Target: DUF7770 domain-containing protein, from leotiomyceta

Target sequence: MNSNYEDDDFNPADLEAPVEYIHICGYKNEKNAGDEDGNPPTNHWATFLQISERESVRLDMAPGYGSDGQRGKINIASKTYVCSHNAIKALTFPLRAQATVRTIIDIINSNGRDRYNFTEEWEGCRFWMSTFISDLEGSGLVAPGSANATWDAVNLYWRYPDGSERREVKHGTFY

Starting minibinder sequence: QIEYASIDEEQYQELVETLKENGLEEGIELLKPVIGEDEAQDFADENPTEQDFIDFVERLRERQQ

All structures and binding effects here are computed rather than measured, so they may be mistaken.

## Variant 1: Y4W

The first incumbent is the starting design, whose loop residue Tyr4 rests against the target's His85. As a variant of the incumbent, Y4W is predicted to be a much weaker binder.

The variant cannot be placed on the target with confidence, so its contacts are unknown. The larger indole ring may be hard to fit beside His85 in this design. Tyr4 stays.

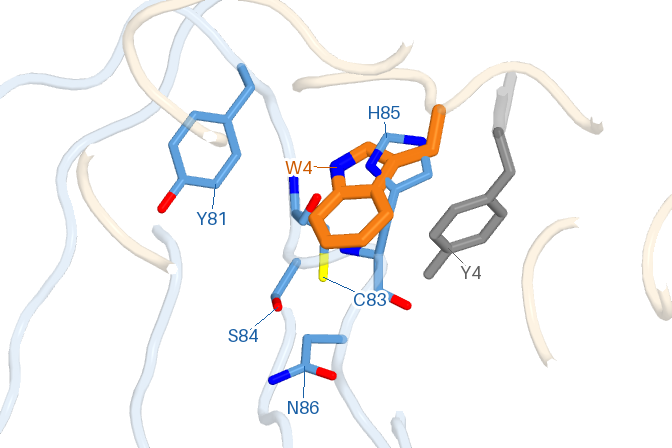
Y4W overlaid on the earlier design's pose near target His85, with the old side chain gray, the new one orange and target residues blue. Each close-up shows one of several predicted models, with close polar atoms joined by dashes; only those that persist from model to model count as bonds in the text.

## Variant 2: R59M

Arg59, in the binder's helix 4, lies against target Ile88 and Tyr160. R59M makes predicted binding much weaker.

Methionine touches target Asn86 and Tyr160 and hydrogen-bonds to the latter through its backbone, but gives up Ile88. Farther away, binder Asp38 loses its packing and salt bridge with target Lys79, and binder Ile2 leaves target Val82. The cost may come from a shift that disturbs this distant charge pair. Arg59 is retained.

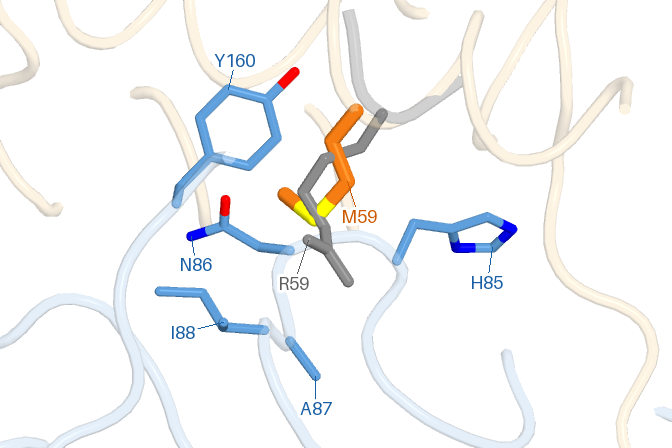
R59M with target Asn86, Ile88 and Tyr160.

## Variant 3: L60H

This swap replaces Leu60, a nonpolar contact between binder helix 4 and target His85. In this model, L60H appears to leave the binder far worse at binding the target.

No reliable bound arrangement emerges. A flat, polar imidazole is plausibly a poor substitute for leucine, either against His85 or within the binder's own fold. The swap is dropped.

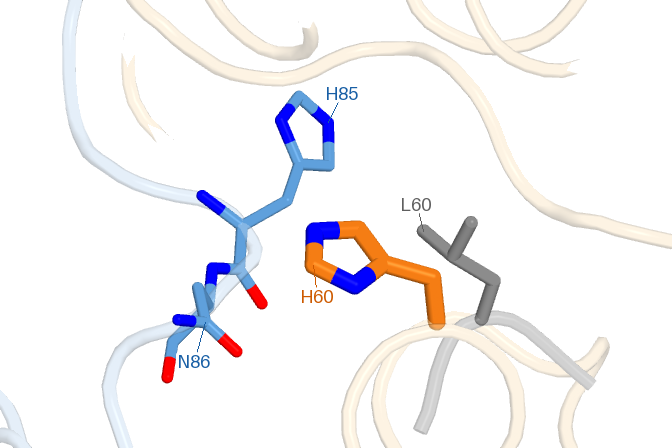
L60H superimposed on the earlier design's pose, beside target His85 and Asn86.

## Variant 4: I35E

Ile35 reaches target His85 from the binder's helix 2. Summary for I35E: a large predicted setback.

Glutamate still touches His85 and adds a hydrogen bond to it, while binder Glu39 gains one to the backbone of target Asn86. However, binder Ala5 and Arg63 stop packing against His85. The new bonds probably cannot repay the lost packing and the cost of drawing a carboxylate out of water. Ile35 stays.

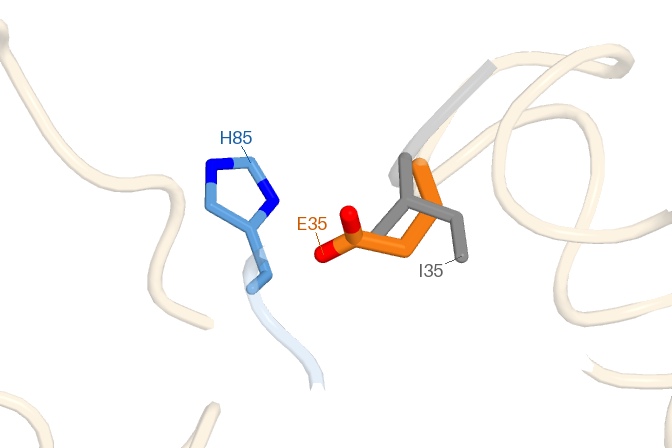
I35E next to target His85.

## Variant 5: D38Q

Asp38, in binder helix 3, sits against target Lys79 and Tyr81, forms a salt bridge with that lysine, and hydrogen-bonds to both the backbone and side chain of target Thr80. The computed outcome of D38Q is a large loss of binding.

The modelled complex is too uncertain to show what glutamine touches. Removing the charge rules out the salt bridge, and the extra length may also misalign the bonds to Thr80. The incumbent stands.

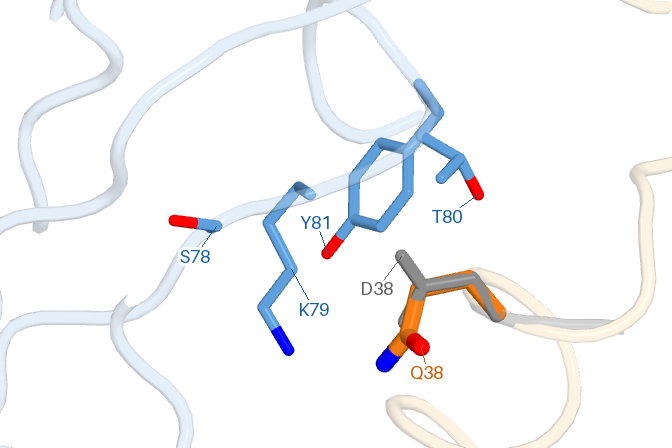
D38Q laid over the earlier design's pose, with target Ser78, Lys79, Thr80 and Tyr81.

## Variant 6: L60A

Here the binder's Leu60, which leans on target His85, is cut back to alanine. The L60A variant is expected to bind the target far less avidly than the incumbent.

Again there is no trustworthy pose to inspect. Since both a small nonpolar residue and a polar ring fare badly, the position seems to need hydrophobic bulk, perhaps to support helix 4 as well as to cover His85. Leu60 is kept.

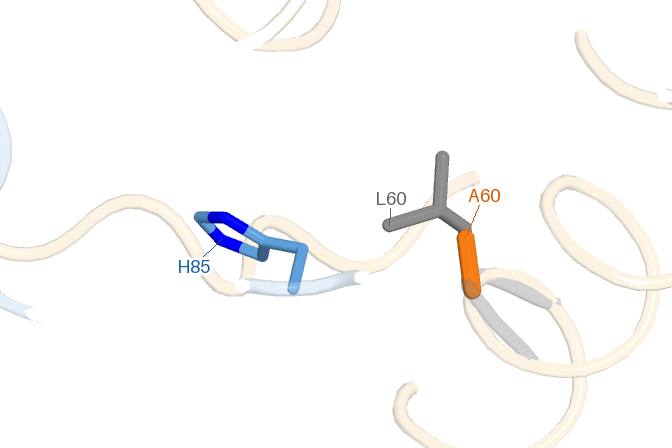
L60A placed on the earlier design's pose beside target His85.

## Variant 7: F56H

Phe56, in binder helix 4, covers target His85 and Asn86. As a variant of the incumbent, F56H is predicted to be about equally effective.

Histidine keeps both contacts, and binder Arg59 now touches Asn86 too. A flat ring may be what matters here, which would explain why histidine can stand in for this phenylalanine but not for binder Leu60. With no clear gain, Phe56 remains.

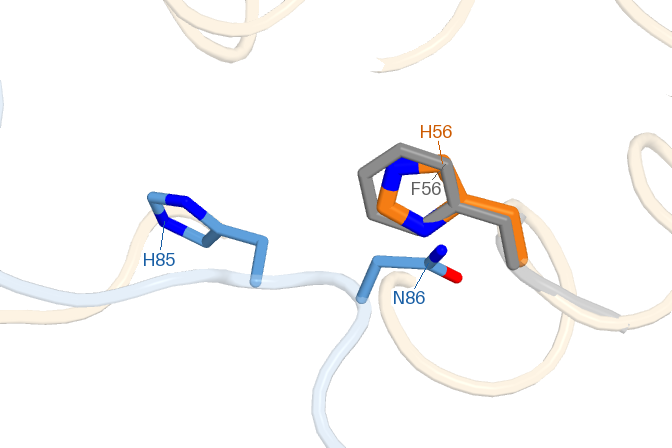
F56H with target His85 and Asn86.

## Variant 8: E46M

Glu46, in binder helix 3, only grazes target Glu30. E46M makes modelled binding stronger.

Methionine settles against Tyr27 on a target strand, although binder Ile2 loses target Val82 and binder Arg59 loses target Ile88. A flexible, sulfur-bearing side chain suits an aromatic surface, so the new packing is the likely benefit. Removing an acid from near Glu30 may also help. E46M is carried forward in the new incumbent.

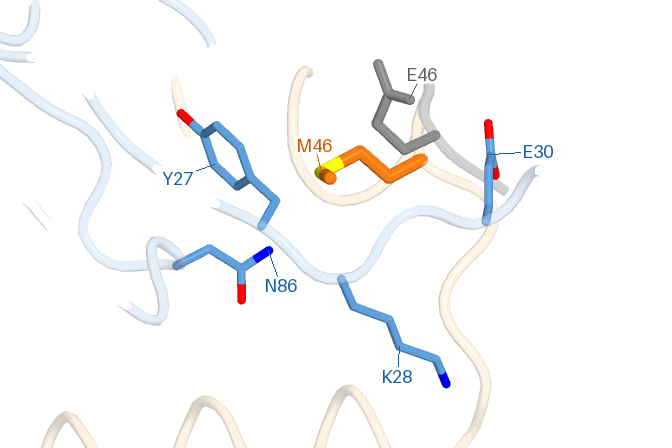
E46M among target Tyr27, Lys28, Glu30 and Asn86.

## Variant 9: N47G

Asn47, in the binder loop after helix 3, has no lasting contact with the target. In this model, N47G appears to leave the binder much worse at binding.

Glycine just brushes target His85 and Asn86. Binder Ile2 loses target His23 and Cys83, and binder Ile35 comes away from His85. Glycine's backbone freedom may loosen the loop and change how the whole binder sits. Asn47 stays.

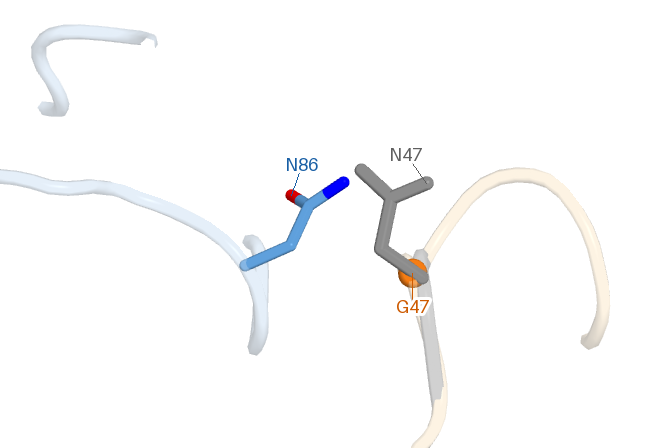
N47G near target Asn86, with the old binder overlaid on the new pose.

## Variant 10: D38E

This swap lengthens the binder's Asp38, which engages target Lys79, Thr80 and Tyr81, while keeping its charge. Summary for D38E: a predicted setback.

Glutamate reproduces the packing, salt bridge and hydrogen bonds, so the contacts do not explain the loss. A longer side chain may cost more to hold in place. The penalty is milder than glutamine's was in the starting design, suggesting that charge and length both matter. Asp38 is retained.

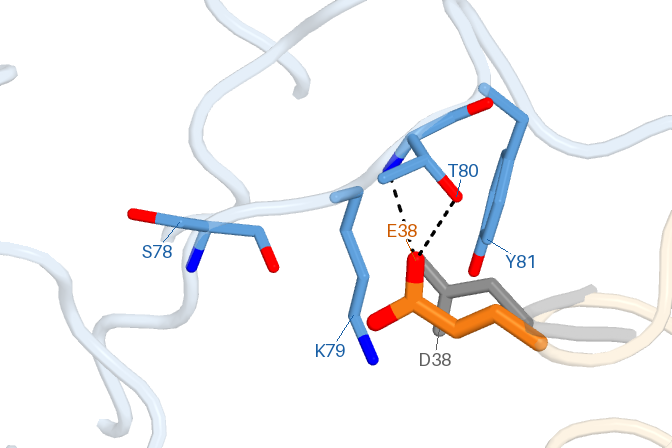
D38E with target Ser78, Lys79, Thr80 and Tyr81.

## Variant 11: E58H

In the incumbent, Glu58 of helix 4 makes only glancing contact with target Tyr160. The predicted outcome of E58H is no real change in binding.

Histidine both packs against Tyr160 and hydrogen-bonds to it. These added contacts seem to be worth little, perhaps because water competes for the same groups. The swap is not adopted.

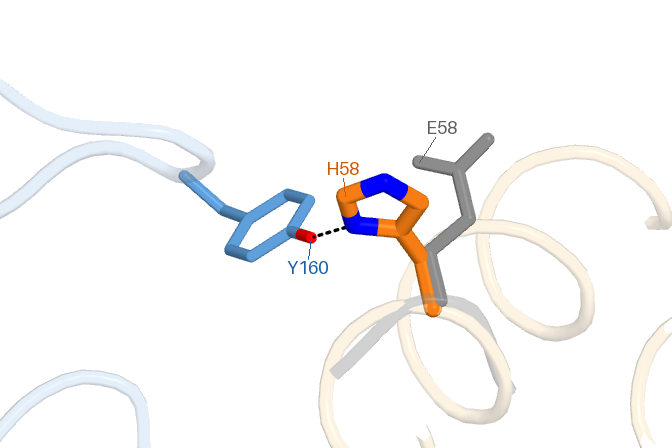
E58H beside target Tyr160.

## Variant 12: F43Y

Phe43, in binder helix 3, rests on target Asn86. The F43Y variant is predicted to bind the target more avidly than the incumbent.

Tyrosine preserves that contact, and binder Arg59 now packs against Asn86 as well. The added hydroxyl shows no hydrogen bond to the target, so the benefit may be indirect, through a snugger fit or a more polar edge around Asn86. F43Y joins E46M in the incumbent.

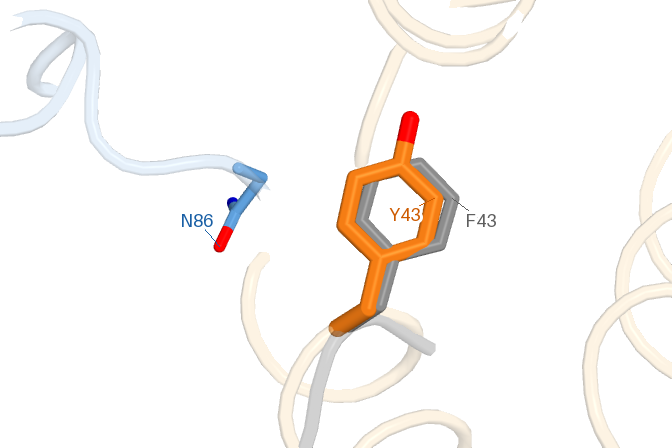
F43Y next to target Asn86.

## Variant 13: E58T

In the updated incumbent, Glu58 hydrogen-bonds to target Tyr160. As a variant of this design, E58T is computed to be a similarly effective binder.

The shorter threonine scarcely reaches Tyr160, while binder Asn47 gains a hydrogen bond to target Glu30. Either the bond to Tyr160 contributes little or the new one offsets its loss. Glu58 stays.

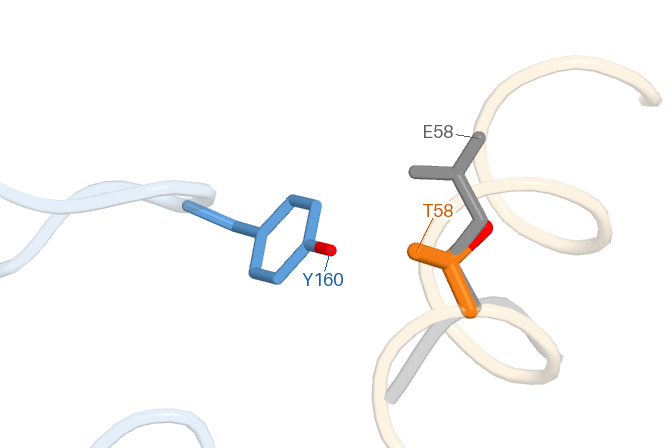
E58T with target Tyr160.

## Variant 14: Y4W

The binder's Tyr4, still against target His85, is again swapped for tryptophan, now on the E46M+F43Y background. Y4W makes predicted binding essentially no different.

Tryptophan spreads across target Cys83, Ser84 and His85. Meanwhile binder Glu58 and Glu62 lose their hydrogen bonds to target Tyr160, binder Arg59 stops packing against target Asn86, and binder Asp52 approaches the like-charged target Glu30. Gains and losses may cancel. The same swap is very costly in the starting design, so firmer anchoring by helix 3 may be what makes it tolerable. Tyr4 is kept.

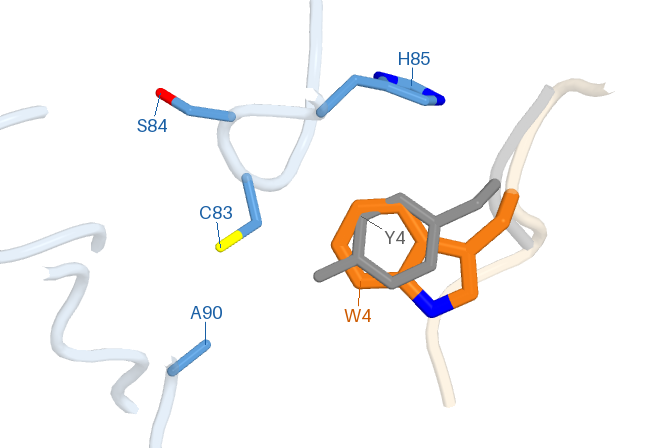
Y4W with target Cys83, Ser84, His85 and Ala90.

## Variant 15: E58N

This swap puts a shorter, neutral amide in place of binder Glu58, a hydrogen-bond partner of target Tyr160. In this model, E58N appears to leave the binder no better or worse at binding.

Asparagine maintains the bond, though binder Glu62 loses its own to Tyr160. Taken with histidine and threonine, this suggests that position 58 needs neither a charge nor a particular shape. The incumbent is unchanged.

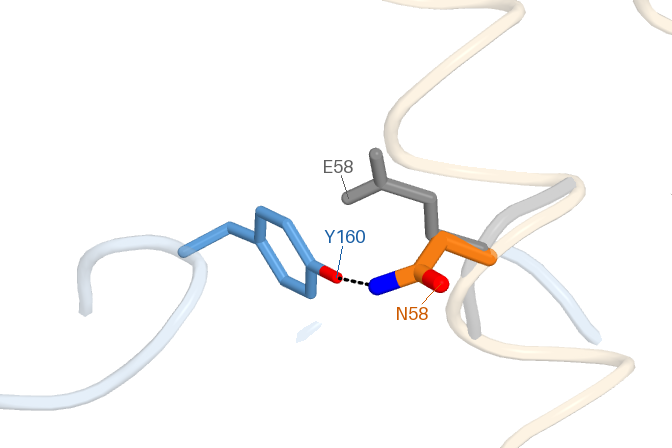
E58N alongside target Tyr160.

## Variant 16: M46Q

The binder's Met46 lies against target Tyr27, and glutamine offers similar length with a polar tip. Summary for M46Q: a large setback in predicted binding.

Glutamine leaves Tyr27 and hydrogen-bonds to target Asn86, which loses its packing with binder Arg59. Because glutamine is also uncharged, methionine's advantage over the original glutamate probably comes from nonpolar packing more than from charge removal. Met46 stays.

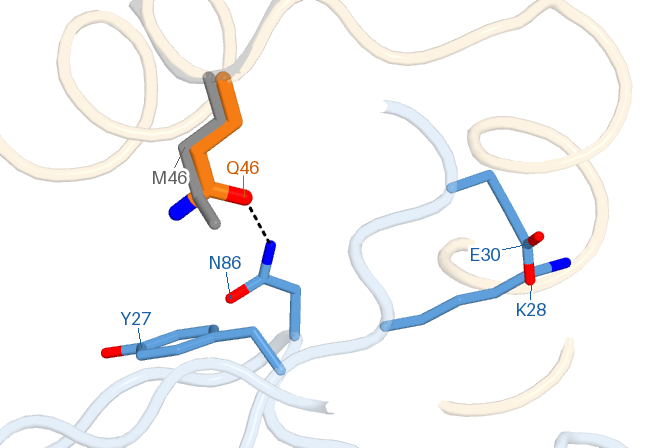
M46Q among target Tyr27, Lys28, Glu30 and Asn86.

## Variant 17: D42E

Asp42, in binder helix 3, forms salt bridges with target Arg58 and Lys79, and both touches and hydrogen-bonds to target Tyr81. The modelled outcome of D42E is a large loss of binding.

Glutamate keeps the salt bridges but loses Tyr81. Binder Arg59 also stops packing against target Asn86, and binder Asp52 comes close to the acidic target Glu30. Aspartate's shorter reach apparently lets it satisfy the basic residues and the tyrosine together. Asp42 is retained.

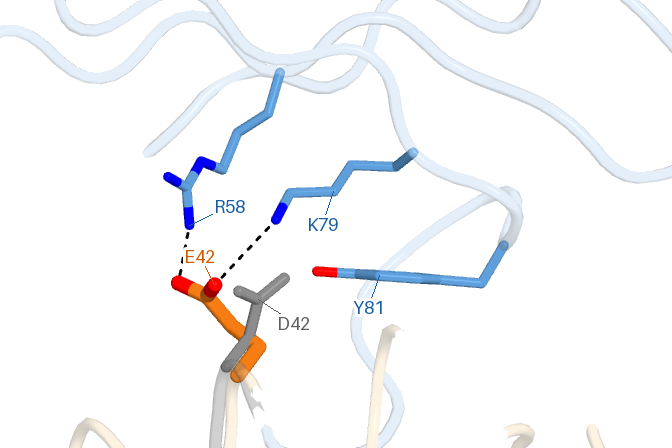
D42E with target Arg58, Lys79 and Tyr81.

## Variant 18: R63M

Arg63, near the end of binder helix 4, hydrogen-bonds to the backbone of target His85. The R63M variant is expected to bind the target about as well as the incumbent.

Methionine only skims His85. Binder Glu39 loses its packing with target Ser84, and binder Glu58 and Glu62 lose their bonds to target Tyr160. New hydrogen bonds, from binder Asn47 to target Glu30 and from the backbone of binder Asp55 to Tyr160, may compensate. Arg63 seems dispensable, but the swap is not carried forward.

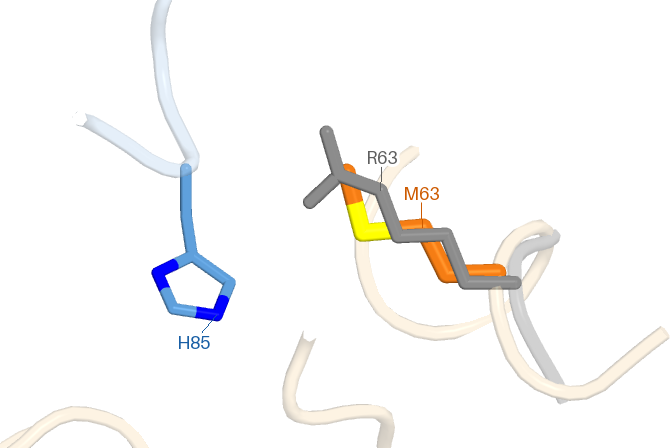
R63M beside target His85.

## Variant 19: D52G

Asp52, early in binder helix 4, forms a salt bridge with target Lys28. As a variant of the incumbent, D52G is predicted to bind about equally well.

Glycine has only faint contact with target Lys28 and Glu30. Binder Thr49 gains a hydrogen bond to Glu30, and the backbone of binder Asp55 gains one to target Tyr160 as binder Glu62 loses its own. The salt bridge may be worth little with the like-charged Glu30 nearby. Asp52 remains.

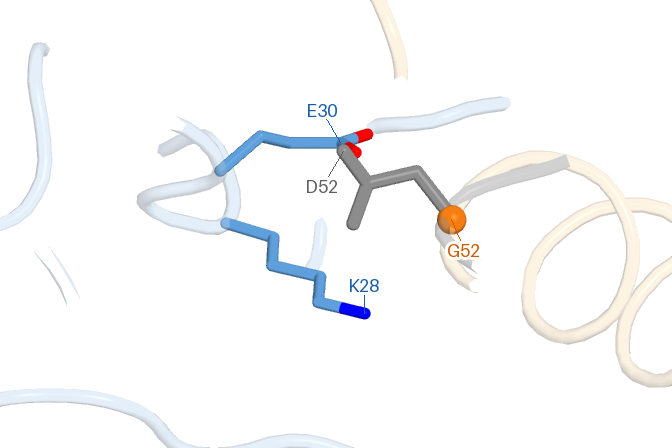
D52G with target Lys28 and Glu30.

## The resulting design and what the target wants

The best design overall is E46M+F43Y, which is predicted to bind far better than the starting design and has a confidently modelled interface.

Final sequence: QIEYASIDEEQYQELVETLKENGLEEGIELLKPVIGEDEAQDYADMNPTEQDFIDFVERLRERQQ

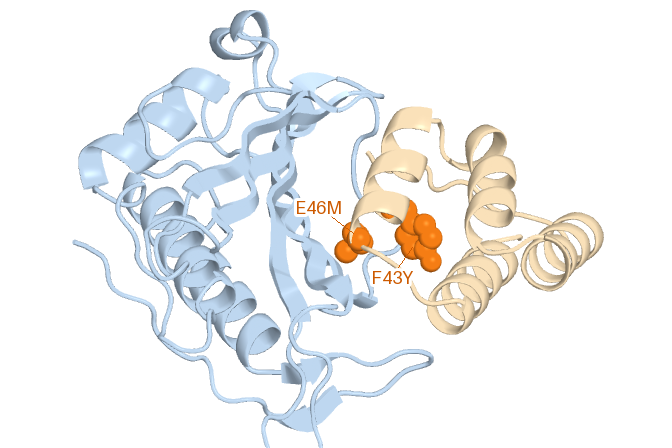
The whole final complex, with the target pale blue, the binder pale orange and the side chains changed by E46M+F43Y as orange spheres.

The predictions favor a binder that surrounds target His85 and Asn86 with nonpolar and aromatic side chains. On the binder, that means hydrophobic bulk at Ile35 and Leu60, a ring at position 56, where phenylalanine and histidine both serve, and tyrosine over phenylalanine at 43. Arginine is preferred to methionine at 59, and in the final design it hydrogen-bonds to the backbone of target Asn86 and Ala87. Binder Ala5 and Glu39 also hydrogen-bond to His85, although no variant tests them.

Helix 3 supplies further anchors. Binder positions 38 and 42 favor short acids facing target Arg58, Lys79, Thr80 and Tyr81, and even glutamate lowers predicted binding at either one. Position 46 favors a flexible nonpolar side chain, methionine among those tried, against target Tyr27.

Binder positions 52, 58 and 63 accept the swaps tried without predicted gain, and tryptophan at 4 is neutral at best. The predictions argue against a charge at 35, a small or polar residue at 60, a polar residue at 46 and glycine at 47. They give little reason to chase an extra hydrogen bond at the expense of packing around target His85 or Tyr27.